The target is regulator of microtubule dynamics protein 1, from Spirurina.

Target sequence: MPNFITGLFRASIELVILGRSYASKAYAIDENDFEALRWMAILIGSATDFMGPKEKIEQGKIFKAYLDRAIDQQPNEYSLLHSRGRFTFEIANLSWLEKKLCNTLFSRIPDTNINDALADFLEAEKYAPFIWPENLLYVTRCYVILKQRELALKYLHKVETMQNLDDAETEALMEVRCAVAKLK

Starting minibinder: MSKKKLKRKLRKLKKTYEEFLNYLKSALERVENSDDNDEDKIEKLEEIIEDTEEIIEELEEMIKQ

Folding the sequences together gives this model.
Amino acid sequence: MPNFITGLFRASIELVILGRSYASKAYAIDENDFEALRWMAILIGSATDFMGPKEKIEQGKIFKAYLDRAIDQQPNEYSLLHSRGRFTFEIANLSWLEKKLCNTLFSRIPDTNINDALADFLEAEKYAPFIWPENLLYVTRCYVILKQRELALKYLHKVETMQNLDDAETEALMEVRCAVAKLK
Amino acid sequence: MSKKKLKRKLRKLKKTYEEFLNYLKSALERVENSDDNDEDKIEKLEEIIEDTEEIIEELEEMIKQ
Repeated sequence: MPNFITGLFRASIELVILGRSYASKAYAIDENDFEALRWMAILIGSATDFMGPKEKIEQGKIFKAYLDRAIDQQPNEYSLLHSRGRFTFEIANLSWLEKKLCNTLFSRIPDTNINDALADFLEAEKYAPFIWPENLLYVTRCYVILKQRELALKYLHKVETMQNLDDAETEALMEVRCAVAKLK
Repeated sequence: MSKKKLKRKLRKLKKTYEEFLNYLKSALERVENSDDNDEDKIEKLEEIIEDTEEIIEELEEMIKQ
């Protein structure tokens, strides 16, 4: 029954639109311009995970404008670097999936966008060496896609030493662990 | 999109809103402790916090389905 999944997806879109409005309201209250820009970028970026191609392009432009302004103000802010990495990763991953679906018609598609996402995640780890499980798992995912087994294992093991992972982080860790295990 | 992939995305979104909630609570504490303790700002932040908590609860329910 596809209506159940469509209903959850549509409700998710409504929730992300509400969250963006709350970030805007918080900006009006908190006179710290950087923090408001940072959370606008983060919440808009997260919302694109639930959007179709048209909406993702439209919101991606808004996201990029806020993100660029925030990174210009603090270019070593690890949360913004991670957010840019996630946006790049999701776009590259969609492109990879589109090419995978079309492989019966076309030749292999380059993966250079994954390298851009990896660079952002590594820069975020550089400025936040106190370990961020989600960021390190994205580094690991990038190395899996790039077929760099030793590096994928290195960053996977970093996450495995972390304490107090929540349910989502634990599930993501298990999925990434399986992906690394399949590498030769 | 599969149900498993949707649940993964919902868990990531929930974590993002939980971090946003922490920011809102920190912002509320800063306003409450400032010399410019503005009751209007406090009320607005408390409303946004409550609304954000409701989003997190809805995400939990959606993840369970």

All structures and binding outcomes here are computed predictions, and none has been measured in an experiment.

The first trial is Leu24→Phe, for which the computed result is much weaker binding. Leu24, on the binder's first helix, only grazes the target's Ala26. With phenylalanine there, the binder cannot be placed reliably on the target. The ring may be too bulky, but there are no dependable contacts to confirm this. The starting design remains the template, the best design so far, on which each replacement is made.

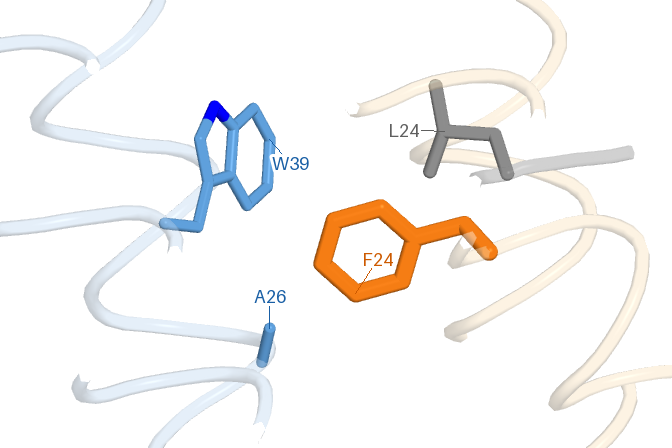
Leu24→Phe beside the target's Ala26 and Trp39, with the old side chain gray, the new one orange and target residues blue. The close-ups each come from a single predicted structure, whose polar contacts are dashed; some don't hold up in repeat predictions, and the text doesn't count them.

It would seem that Leu59→Lys, on the second helix, lowers predicted affinity. Both side chains rest on the target's Leu15, but lysine brings a charge to a nonpolar partner, which plausibly suits it less. The binder's Met1, Lys3 and Met62 also lose packing against the target's Phe9, Ile5 and Ser12, respectively. Leucine stays.

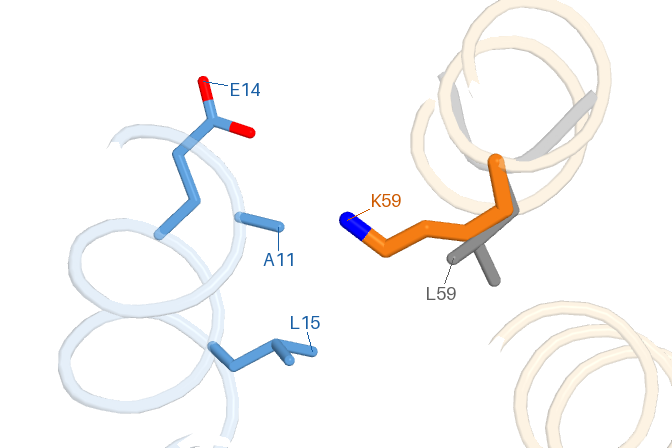
Leu59→Lys near the target's Ala11, Glu14 and Leu15, with the old binder laid onto the new pose.

Phe20→Lys is predicted to be a large regression from the template. Phe20, on the first helix, nestles among the target's Tyr22, Ala23, Trp39 and Leu43, and the lysine variant has no trustworthy bound arrangement. A flexible, charged chain is probably a poor substitute for a ring in these hydrophobic surroundings.

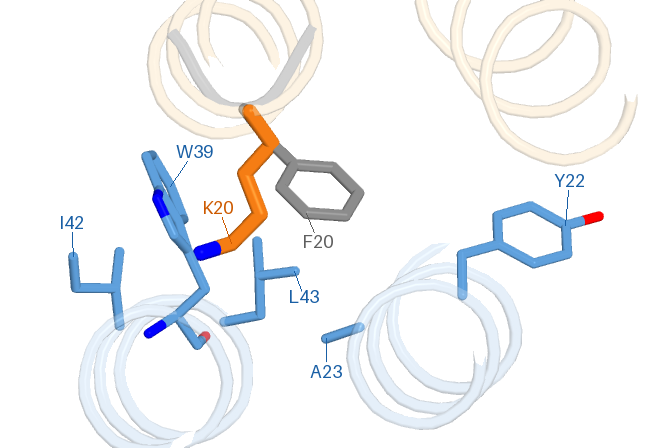
Phe20→Lys laid onto the earlier pose, among the target's Tyr22, Ala23, Trp39, Ile42 and Leu43.

Following Phe20→Asp, the binder is expected to bind far more weakly. The ring's contacts are again given up, and again the model cannot settle on a placement. Since both signs of charge fare badly, we infer that this site needs nonpolar bulk. Phe20 is retained.

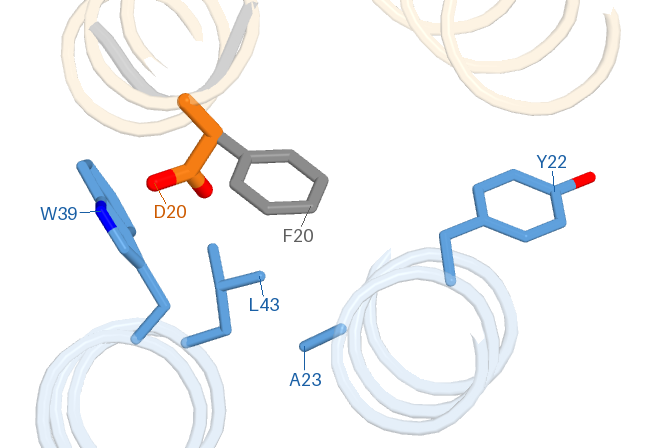
Phe20→Asp laid onto the earlier pose, among the target's Tyr22, Ala23, Trp39 and Leu43.

The predicted binding call for Tyr23→Asp is a loss. Tyr23, one helical turn beyond Phe20, lies against the target's Glu35 and Trp39 and hydrogen-bonds to its Asp30. Aspartate still touches Trp39 and forms a hydrogen bond to it, but puts a negative charge near Glu35, where repulsion is likely. The binder's Lys44 and Leu45 also come away from the target's Ile29.

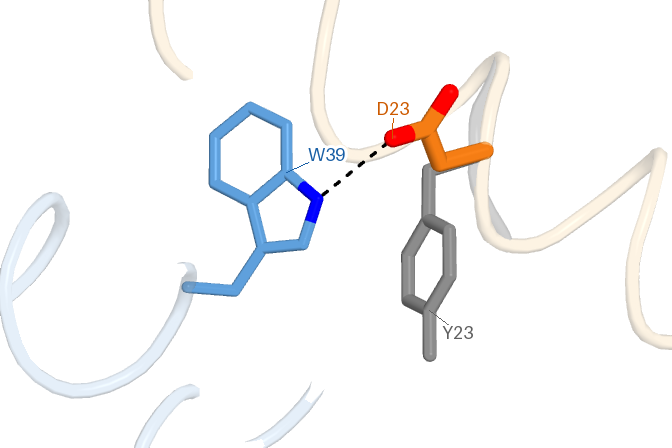
Tyr23→Asp beside the target's Trp39, with the old binder laid onto the new pose.

The Tyr23→Phe variant probably binds less strongly, by prediction. The ring keeps its place on the target's Glu35 and Trp39, but without a hydroxyl the hydrogen bond to Asp30 disappears. Elsewhere, the binder's Arg8 gains a salt bridge to the target's Glu171, and the target's Tyr22 trades packing with the binder's Phe20 and Ile48 for a hydrogen bond to its Asp51. Together, these two trials suggest that position 23 uses both ring and hydroxyl, so tyrosine stays.

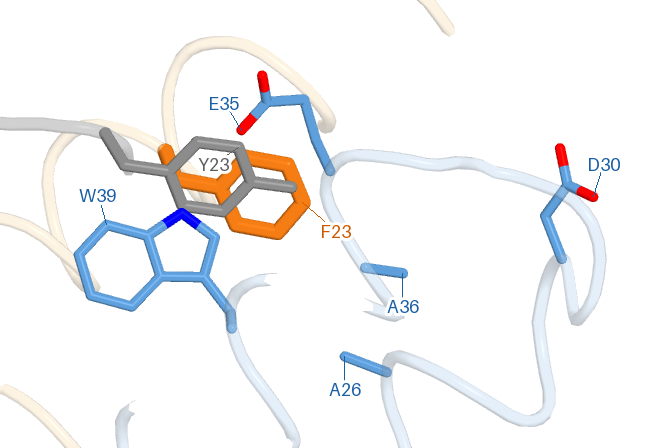
Tyr23→Phe among the target's Ala26, Asp30, Glu35, Ala36 and Trp39.

For Lys9→Arg, computed binding is essentially unaltered. Lys9, early in the first helix, hydrogen-bonds to the backbone of the target's Asp49 and lies along its Phe50. Arginine does the same, as suits another long chain ending in a hydrogen-bond donor. Added packing elsewhere, on the target's Ile5 and Asp30, brings no clear benefit, and the template keeps lysine.

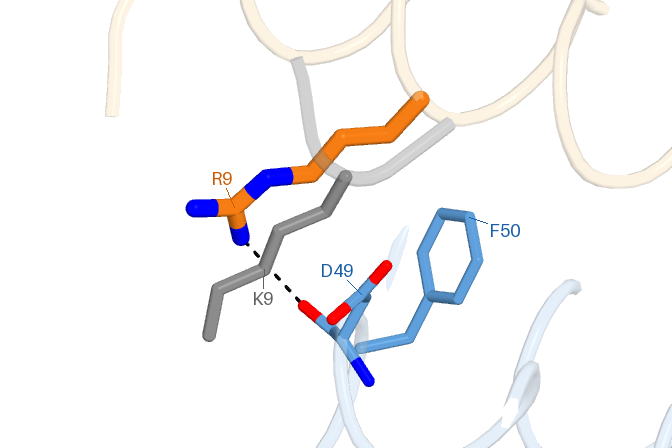
Lys9→Arg beside the target's Asp49 and Phe50.

Lys12→Arg appears to leave predicted affinity higher. Lys12, on the first helix, only brushes the target's Arg86 and Glu134, and arginine makes no lasting contact with the target at all. The contacts therefore do not explain the gain. Arg12 is carried forward into the template.

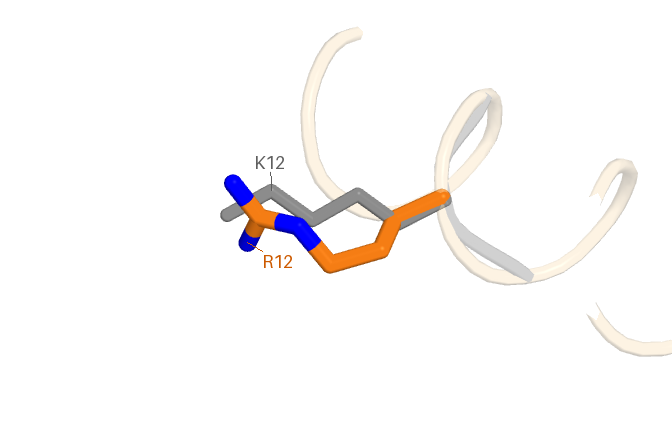
Lys12→Arg, with the old binder laid onto the new pose and no target residue near enough to draw.

Leu10→Tyr is modelled as a regression from this template. Leu10, on the first helix, bridges the target's Leu8 and Phe50, whereas tyrosine holds only Phe50. The binder's Met1, Lys3 and Leu6 also lose packing on the target's Ile5 and Phe9, although its Arg8 pairs with the target's Glu171. The larger, rigid side chain may unsettle this end of the helix.

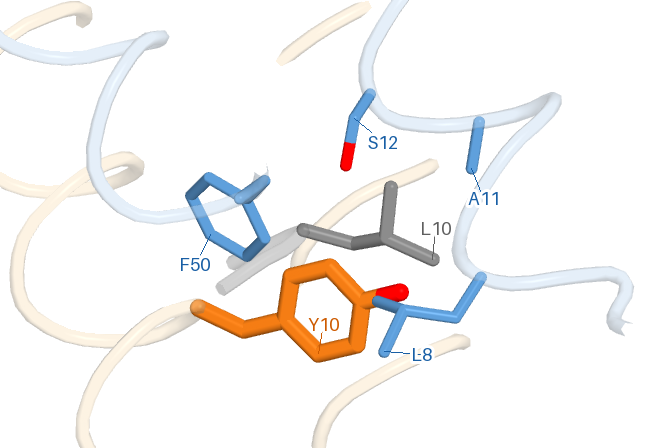
Leu10→Tyr among the target's Leu8, Ala11, Ser12 and Phe50.

With Ile48→Leu, the binder is predicted to bind more weakly. At this second-helix position, both isomers touch the target's Tyr22, Lys25 and Ala26. The differences lie elsewhere: the binder's Ile55 moves from the target's Leu18 to Leu15, its Met62 leaves Leu15, and its Tyr17 gains a hydrogen bond to the backbone of the target's Gly19. Side-chain shape may matter here, but the contacts give no clear cause. Isoleucine stays.

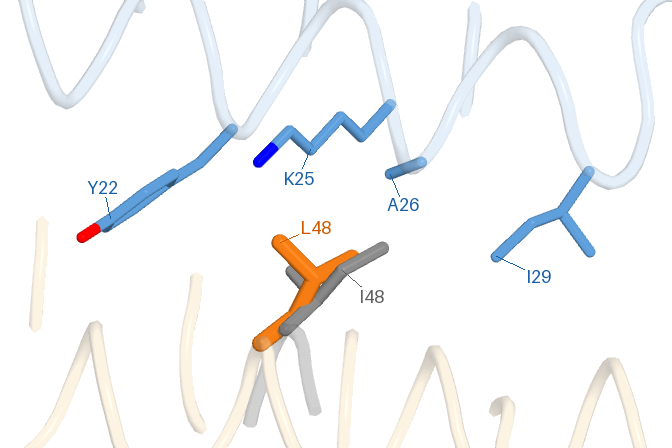
Ile48→Leu beside the target's Tyr22, Lys25, Ala26 and Ile29.

The computed call for Leu10→Val is a loss of binding. Valine still reaches the target's Leu8 and Phe50, but the binder's Lys3, Leu6 and Leu13 lose their hold on the target's Ile5, Phe9 and Val16, respectively. Valine is shorter and less suited to helices than leucine. With both a larger and a smaller residue predicted to do worse, leucine seems the best fit of those tried, and it is kept.

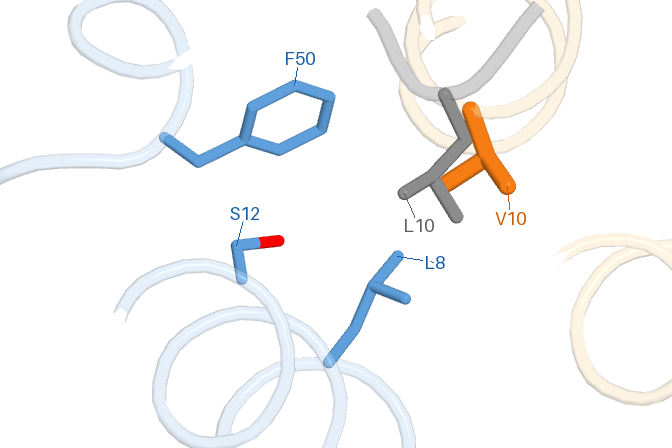
Leu10→Val beside the target's Leu8, Ser12 and Phe50.

The Lys41→Leu variant is expected to bind much less strongly. Lys41, on the second helix, lies against the target's Ile29. Leucine sits on the target's Tyr22, Lys25 and Ala26 instead, and the whole binder shifts. Its Tyr17 now meets the target's Ser12, while its Met1 and Lys3 leave the target's Phe4, Ile5 and Phe9. A nonpolar residue here may draw the binder into a poorer alignment, so lysine stays.

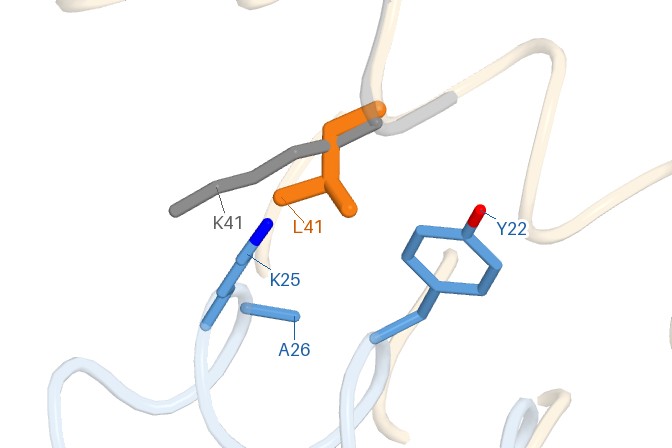
Lys41→Leu near the target's Tyr22, Lys25 and Ala26, with the old binder laid onto the new pose.

For Lys9→Tyr, the computation gives far weaker binding. Tyrosine hydrogen-bonds to the target's Ser12 and packs against its Ser12, Ala47 and Phe50, but gives up the bond to the Asp49 backbone. The binder's Leu10 and Leu13 also lose Phe50. Lysine and arginine both preserve these interactions, so the ring probably gains its contacts at its neighbors' expense. It is not carried forward.

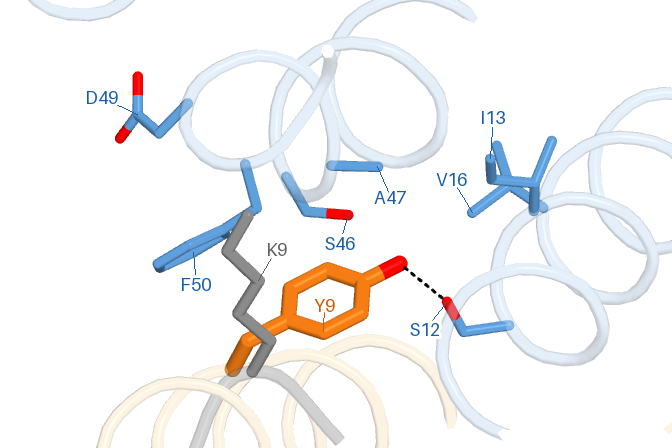
Lys9→Tyr among the target's Ser12, Val16, Ala47, Asp49 and Phe50.

It would seem that Asp51→Gly raises predicted affinity. Asp51, on the second helix, presses against the target's Tyr22, which glycine hardly reaches. Other contacts go too, including the hydrogen bond from the binder's Tyr17 to the backbone of the target's Leu15. Removing a carboxylate from beside an aromatic ring may spare the cost of stripping away its water, though the contacts themselves do not account for the gain. Gly51 joins Arg12 in the template.

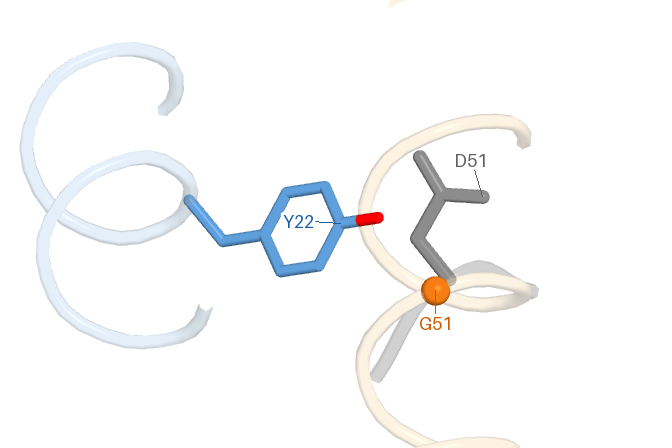
Asp51→Gly beside the target's Tyr22.

Leu24→Phe, now made on the template carrying Arg12/Gly51, is a predicted regression. Where leucine skims the target's Ala26, the ring this time settles against its Ala26, Ala36 and Trp39. Despite some gains elsewhere, the binder's Phe20 loses the target's Tyr22, its Tyr23 loses Ala36, and its Arg30 loses a salt bridge to the target's Asp33. Crowding of these neighbors would fit both trials of this replacement. Leucine stays.

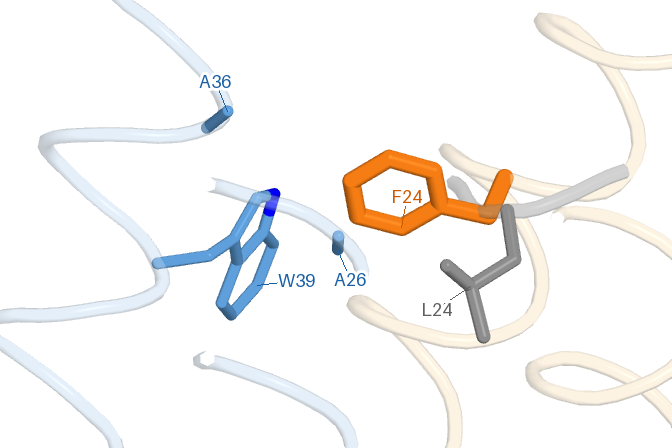
Leu24→Phe among the target's Ala26, Ala36 and Trp39.

Following Glu58→Lys, the binder is modelled to bind about as strongly as before. Either side chain, late in the second helix, rests on the target's Leu15, and the binder's Arg11 picks up a contact with the target's Ala168. Position 58 probably packs through its carbon chain, making the sign of its charge unimportant. The template is unchanged.

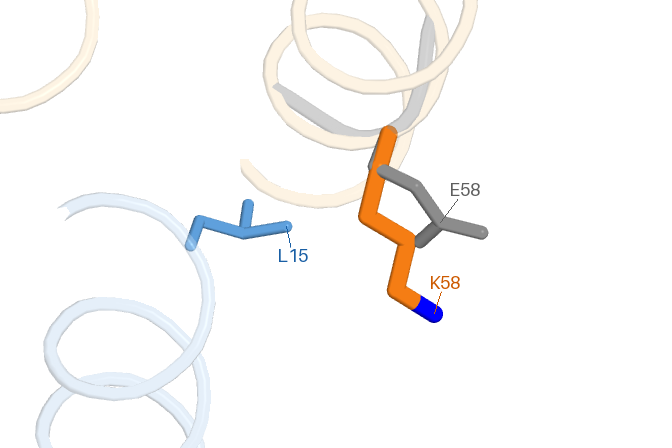
Glu58→Lys beside the target's Leu15.

The best design overall carries Lys12→Arg/Asp51→Gly. It is predicted to bind far better than the starting design, and its interface is modelled with confidence.

Final sequence: MSKKKLKRKLRRLKKTYEEFLNYLKSALERVENSDDNDEDKIEKLEEIIEGTEEIIEELEEMIKQ

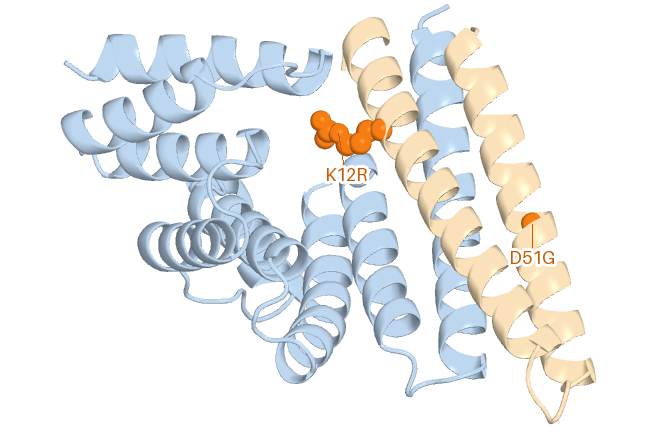
The final complex, with the target pale blue, the binder pale orange and the side chains that differ from the start as orange spheres.

For this target, the predictions favor closely fitted nonpolar packing from both binder helices, edged by polar contacts. On the first helix, they favor Phe20 against the target's Tyr22, Ala23, Trp39 and Leu43, and Tyr23 with its ring on Trp39 and its hydroxyl toward the target's Asp30 or Asp33. The target's Phe50 is best served by binder Leu10, accompanied by Leu13, and by lysine or arginine at position 9, which also reaches the target's Asp49 backbone.

On the second helix, they favor Lys41 by the target's Ile29, Ile48 on its Tyr22, Lys25 and Ala26, and Leu59 on its Leu15. Glycine is preferred to aspartate at binder position 51, and arginine to lysine at 12, although neither adds a contact. Position 58 accepts glutamate or lysine.

The predictions argue against charge at binder positions 20, 23 and 59, rings at 9, 10 and 24, and leucine at 41. Even conservative replacements at 10, 23 and 48 come out worse, and new contacts made by one side chain can cost those of its neighbors.